# Mutating a minibinder against a betaproteobacterial chaperone ATPase

The starting design was a 73-residue minibinder that laid two helices against an ATPase with chaperone activity from Betaproteobacteria, or possibly one domain of it. All structures and binding effects here were computed; none were measured.

Target sequence: MSESQSMPVPGSFLALYEHARHGPRVPMREIIERHEFCEDLAGMMREPARALLHEMGITESDVLERCHRGLLDPGSGLSRAEADWVVRRLAELLA

Starting binder: GEEERRMFIKIIRRFREYRRKIRRAELSEEESEEEHDHEFHDGGDDDYDDLNEQLRILRKMFRHFFLEYFLRA

Folding the sequences together gives this model.
Amino acid sequence: MSESQSMPVPGSFLALYEHARHGPRVPMREIIERHEFCEDLAGMMREPARALLHEMGITESDVLERCHRGLLDPGSGLSRAEADWVVRRLAELLA
Amino acid sequence: GEEERRMFIKIIRRFREYRRKIRRAELSEEESEEEHDHEFHDGGDDDYDDLNEQLRILRKMFRHFFLEYFLRA
Repeated sequence: MSESQSMPVPGSFLALYEHARHGPRVPMREIIERHEFCEDLAGMMREPARALLHEMGITESDVLERCHRGLLDPGSGLSRAEADWVVRRLAELLA
Repeated sequence: GEEERRMFIKIIRRFREYRRKIRRAELSEEESEEEHDHEFHDGGDDDYDDLNEQLRILRKMFRHFFLEYFLRA
């Protein structure tokens, strides 16, 4: 194993690719790349999400729903599963 | 509106593109590092630093546009 795989891919993210067992296999290098991208998105969304929570007095659930809607925009390049994961990860970062 | 949405999508796509380039550069260095005693590389380090600076700028743009034009909309 190389020492600089940066972040290990969490089981929650690996689970997104469980269905690949019945279809085309996704190489681990791609899974790692997608995870790094999704983690970085969640991290970038944390500050704006907190700002909205404090400014508008809306619930965390409402903020997360708005974030989810944005990520599901067809041009985002995220699958639905990845968007779901990013929102869950964002919820962890906000807690 | 639609211009903010276009900008948001553009930021995400460029962000993914630059991260992919950085990842490829890191893997390429790792695979060939021991075979090449010549640590000179014409643009590897320059490209890497430039890509990271571009990511930093994209993160700032993302935070601004996402908050002002996407979350509040």

On binder helix 1, Ile12 and Phe15 rested against target Phe37, while Arg19 formed salt bridges with target Glu36 and Asp40. On helix 2, Phe62 and Phe66 covered a hydrophobic patch that included target Leu41, Met44, Met45 and Pro48. Each step was compared with the baseline, the best design up to that point.

## 1. F15P, R16L, F70Y

Together, F15P, R16L and F70Y were predicted to weaken binding greatly. No reliable pose emerged. Binder Phe15 had covered target Phe37, Asp40 and Met44, and proline may have both removed that packing and disrupted the helix, though its effect was not isolated.

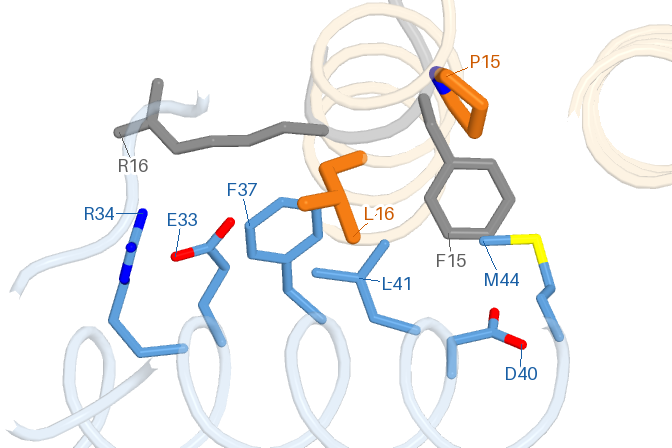
R16L and F15P on the earlier pose (old side chains gray, new orange), with target Glu33, Arg34, Phe37, Asp40 and Met44 (blue). Each close-up shows one of several predicted models, with close polar atoms joined by dashes; only those that persist from model to model count as bonds in the text.

## 2. I9D, F15V, F62R

With I9D, F15V and F62R, predicted affinity fell sharply. The binder could not be placed with confidence. Two aromatic rings were gone, and binder Arg62 would have brought a charge to target Leu41, Met44 and Met45, probably a costly burial.

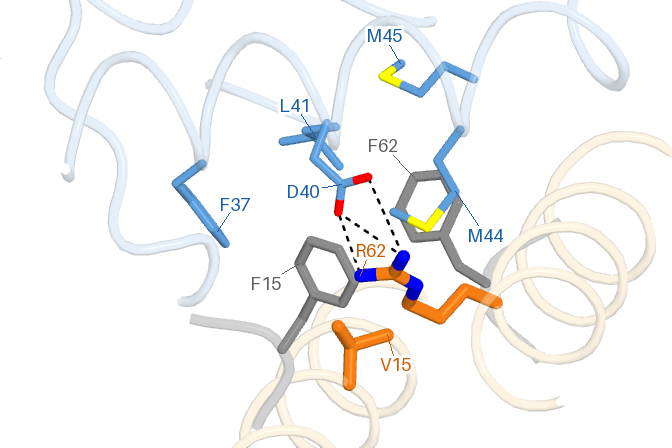
F62R and F15V near target Phe37, Leu41, Met44 and Met45.

## 3. R5L, I22L, R23K

R5L, I22L and R23K were expected to enhance affinity, and became part of the baseline. Binder Leu5 traded a salt bridge with target Asp73 for broader packing across Asp73, Gly75 and Ser76. The pose shifted, bringing binder Ile12 onto target Asp40 and Met44. Neither Leu22 nor Lys23 of the binder held a steady contact, so the new packing may have outweighed the lost salt bridges.

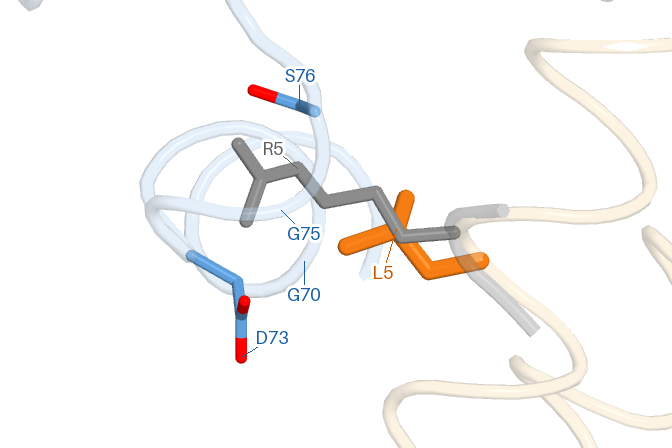
R5L near target Asp73, Gly75 and Ser76, with the old binder overlaid on the new pose.

## 4. R6S, F70I

The predicted effect of R6S and F70I was strongly negative. Binder position 6 only grazed the target either way. Binder Ile70 still met target Arg66 and Cys67, but lost the packing on Gly70 and the backbone hydrogen bond to Arg66, making it the likelier cause.

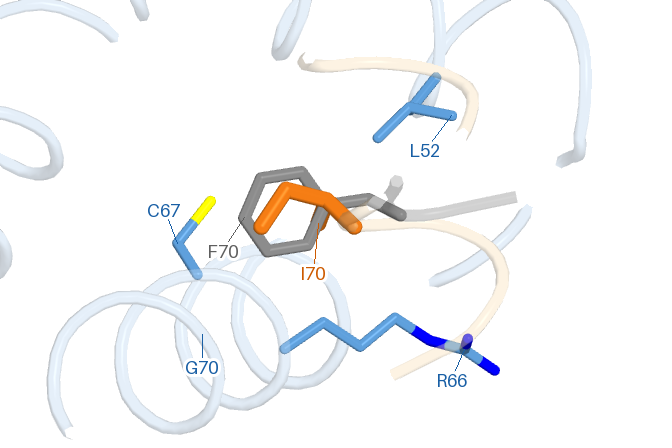
F70I beside target Leu52, Arg66, Cys67 and Gly70.

## 5. E2L, I9P, F62K

The E2L, I9P and F62K variant was predicted to bind far more weakly. Its placement was uncertain. Lysine seems a poor substitute for binder Phe62 against target Leu41, Met44, Met45 and Pro48, and proline may also have distorted helix 1.

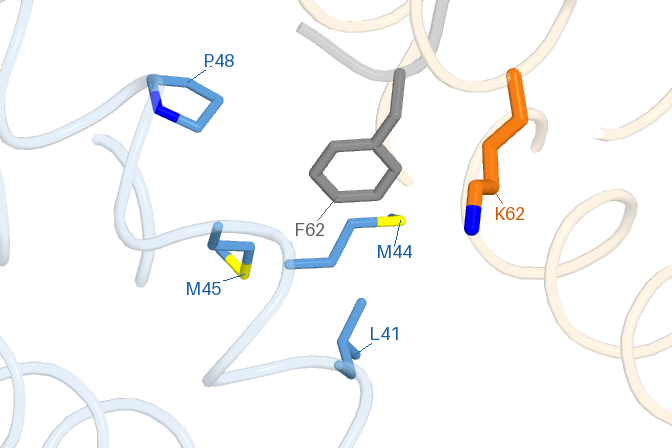
F62K beside target Leu41, Met44, Met45 and Pro48.

## 6. R16Q, R19H

R16Q and R19H were expected to reduce affinity. Both binder arginines had formed salt bridges with target Asp40. In a shifted pose, binder Gln16 hydrogen-bonded to target Arg34 and Ser76, and binder His19 to Asp40. These bonds apparently did not make up for the lost charge pairing.

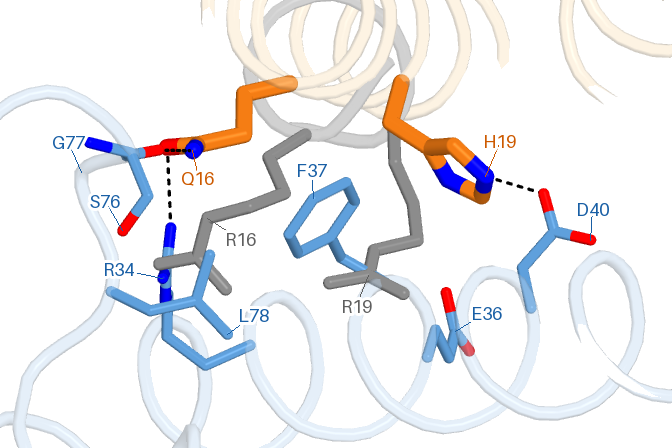
R16Q and R19H near target Arg34, Phe37, Asp40 and Ser76, with the old binder overlaid on the new pose.

## 7. E2K, I12K

After E2K and I12K, predicted affinity fell steeply. Binder Lys12 gained a salt bridge with target Asp40, but binder Arg16 lost its own. The lysine also lay against target Phe37, Leu41 and Met44, a nonpolar setting that probably suited isoleucine better.

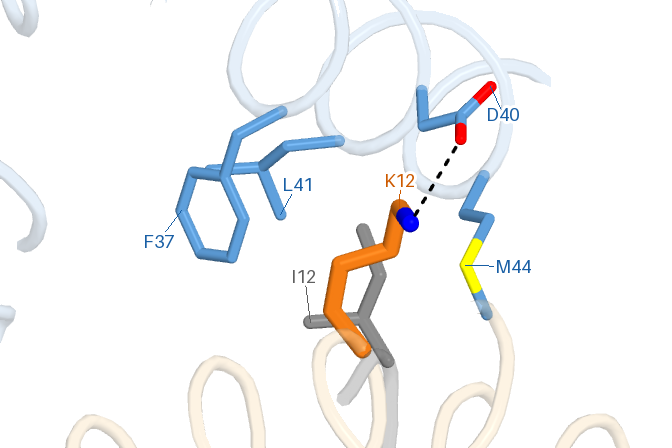
I12K among target Phe37, Asp40, Leu41 and Met44.

## 8. I12E, R19I

I12E with R19I was predicted to weaken binding severely. No dependable pose was found. Binder Glu12 would have put a negative charge beside target Asp40 just as the salt bridge from binder Arg19 disappeared, a plausible double penalty.

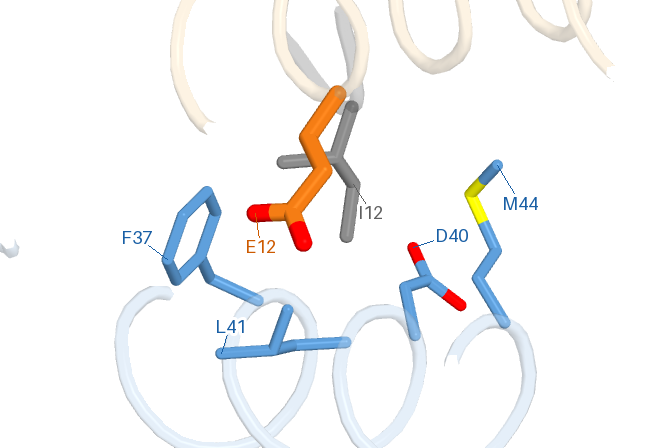
I12E on the earlier pose, with target Phe37, Asp40, Leu41 and Met44.

## 9. M7A, I9L, R63Y, F70V

With M7A, I9L, R63Y and F70V, predicted affinity rose, and all four were carried forward. As the pose shifted, binder Leu9 took over target Asp73, Gly75 and Ser76 from binder Leu5. Binder Tyr63 lay on target Glu47 and Pro48, giving up a salt bridge with Glu55. This packing may explain the gain, since binder Ala7 had no steady contact and Val70 only brushed the target. Despite step 4, a ring at position 70 was dispensable here.

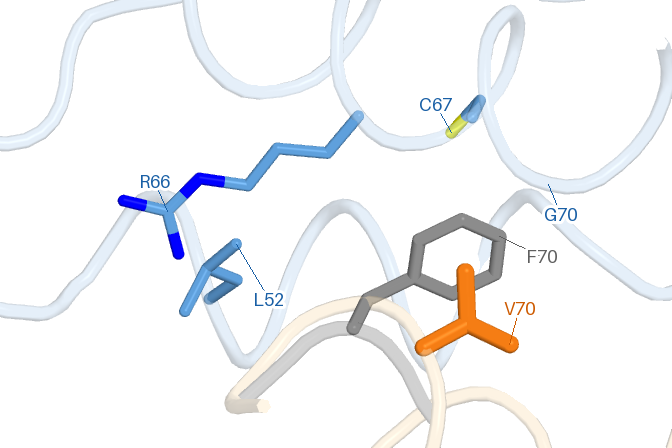
F70V beside target Leu52, Arg66, Cys67 and Gly70.

## 10. Y63N, R72M

Y63N and R72M had a large negative predicted effect. The smaller binder Asn63 kept target Pro48 but lost Glu47, and binder Met72 could not retain the salt bridge with target Glu55. The pose also moved, taking binder Leu9 off target Asp73 and Gly75. Either mutation could have been responsible.

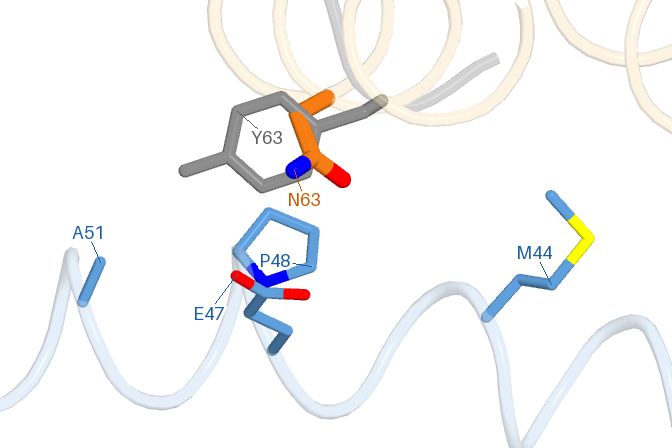
Y63N near target Met44, Glu47, Pro48 and Ala51.

## 11. F15Y, R16D

The F15Y and R16D variant was predicted to bind more tightly, and became the baseline. Binder Tyr15 kept the ring contacts with target Phe37, Asp40 and Met44 and added a hydrogen bond to Asp40. Binder Asp16 turned a like-charge encounter with target Arg34 into a salt bridge, although the reverse happened at target Glu33. Either new bond may have helped.

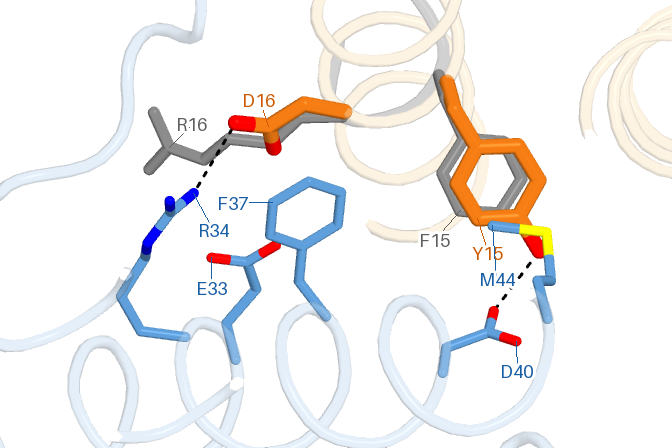
F15Y and R16D with target Glu33, Arg34, Phe37, Asp40 and Met44.

## 12. Y48L, F62V, F66Y

Y48L, F62V and F66Y were expected to reduce affinity greatly. The complex could not be modelled confidently. Binder Tyr48 had made no steady contact, which points toward the other two sites: valine may have underfilled the space over target Met44 and Met45, while tyrosine brought a hydroxyl to a nonpolar surface.

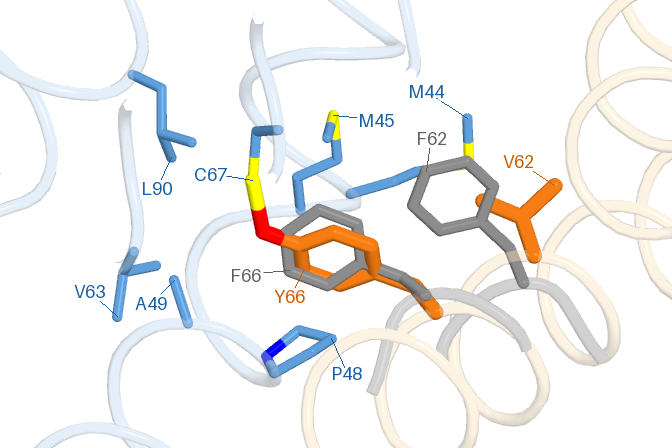
F66Y and F62V near target Met44, Met45, Pro48, Ala49 and Cys67.

## 13. D16W, E26N, R59E

For D16W, E26N and R59E, predicted affinity fell far below the baseline. Binder Trp16 touched target Phe37 but lost the bridge to Arg34. Binder Glu59 still met target Met44, though its charge may have been unwelcome near Asp40, an earlier partner of binder Arg59. Position 26 had no steady contact before or after.

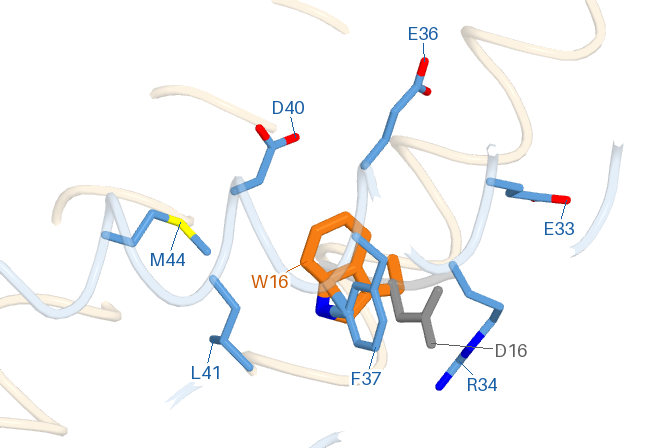
D16W near target Glu33, Arg34, Phe37 and Asp40.

## 14. D16Q, R19H

D16Q and R19H left predicted affinity about the same, so the baseline stayed. Binder Gln16 replaced the salt bridge to target Arg34 with a hydrogen bond. Binder His19 lay against target Glu36 and Phe37 without arginine's salt bridges. The same residues had fared worse in step 6; perhaps binder Tyr15 now gave target Asp40 an adequate partner.

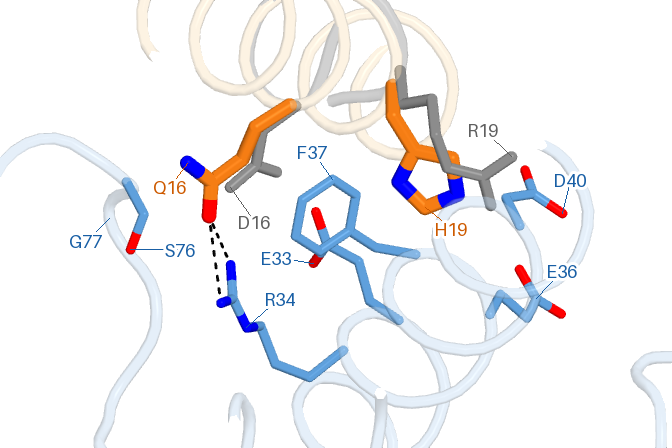
R19H and D16Q with target Arg34, Glu36, Phe37 and Asp40.

## 15. D16Q, R19W, K23H, Y69Q

Combining D16Q, R19W, K23H and Y69Q was predicted to weaken binding substantially. Binder Trp19 and His23 offered packing in place of salt bridges to the target's Glu36 and Asp40 patch. Binder Gln69 lost tyrosine's packing and hydrogen bonds to the backbone of target Arg66 and Gly70. Since D16Q was tolerated in step 14, these losses are the likelier explanation.

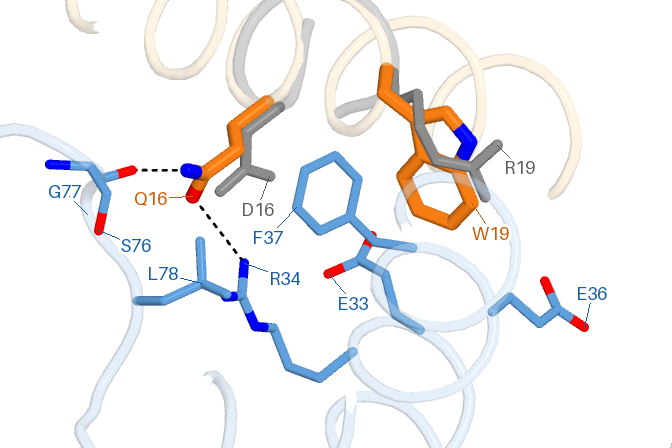
R19W and D16Q near target Glu33, Arg34, Glu36, Phe37 and Ser76.

## 16. L5P, L71A, A73V

The variant carrying L5P, L71A and A73V was predicted to bind much more weakly. Binder Ala71 kept target Met56 but no longer reached Leu52, and binder Tyr69 lost its hold on target Arg66, which binder Val73 still touched. Looser packing here, or proline straining helix 1, could account for the drop.

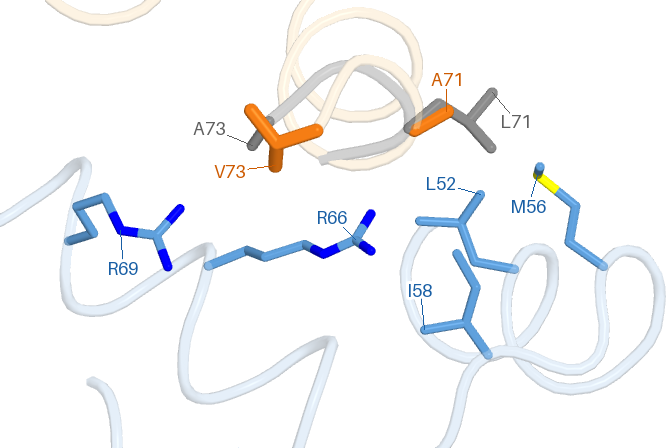
L71A and A73V near target Leu52, Met56 and Arg66.

## 17. D16Q, R20E

The predicted effect of D16Q and R20E was roughly neutral, and neither was kept. Binder Gln16 stayed on target Phe37, shedding both the bridge to Arg34 and the like-charge encounter with Glu33. Binder Glu20 removed a positive charge near Arg34 but made no steady contact. The gains and losses may have cancelled.

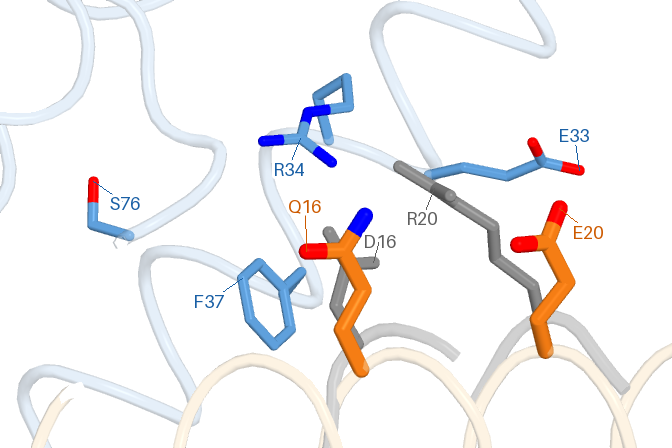
D16Q and R20E with target Glu33, Arg34, Phe37 and Ser76.

## The final design and what the predictions favored

The best design came from step 11 and was predicted to bind far more tightly than the start. It carried R5L, M7A, I9L, F15Y, R16D, I22L, R23K, R63Y and F70V, and its interface was modelled with confidence.

Final binder: GEEELRAFLKIIRRYDEYRRKLKRAELSEEESEEEHDHEFHDGGDDDYDDLNEQLRILRKMFYHFFLEYVLRA

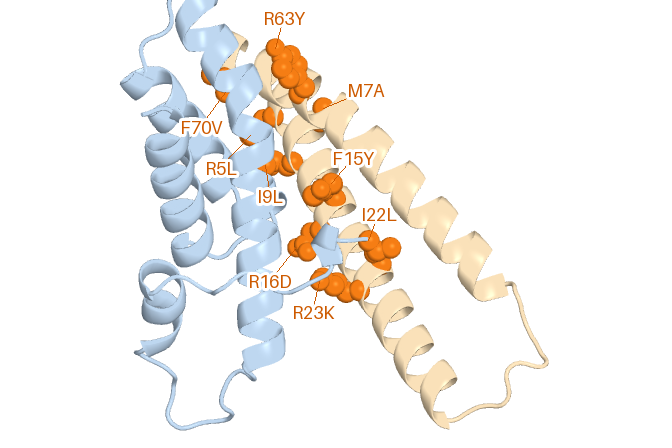
The final complex, with the target pale blue, the binder pale orange and side chains that differ from the start as orange spheres.

The predictions favored a hydrophobic center: binder Ile12, Phe62 and Phe66, with an aromatic ring at 15, over target Phe37, Leu41, Met44, Met45 and Pro48. Around it, they favored binder Leu9 against target Asp73, Gly75 and Ser76, binder Tyr63 over target Pro48, binder Tyr69 bonded to the backbone of target Arg66 and Gly70, and binder Leu71 on target Leu52 and Met56.

At the polar edge, the preferred designs met target Glu36 and Asp40 with hydrogen-bond donors or positive charges, such as binder Tyr15, Arg19 and Lys23. Either aspartate or glutamine appeared acceptable at binder position 16, near target Arg34.

Because mutations always came in groups, these single-position preferences remain inferences. The predictions argued against charges at binder positions 12 and 62, prolines in helix 1, smaller side chains at 15, 62, 63, 69 or 71, and stripping the target's acidic patch of its partners.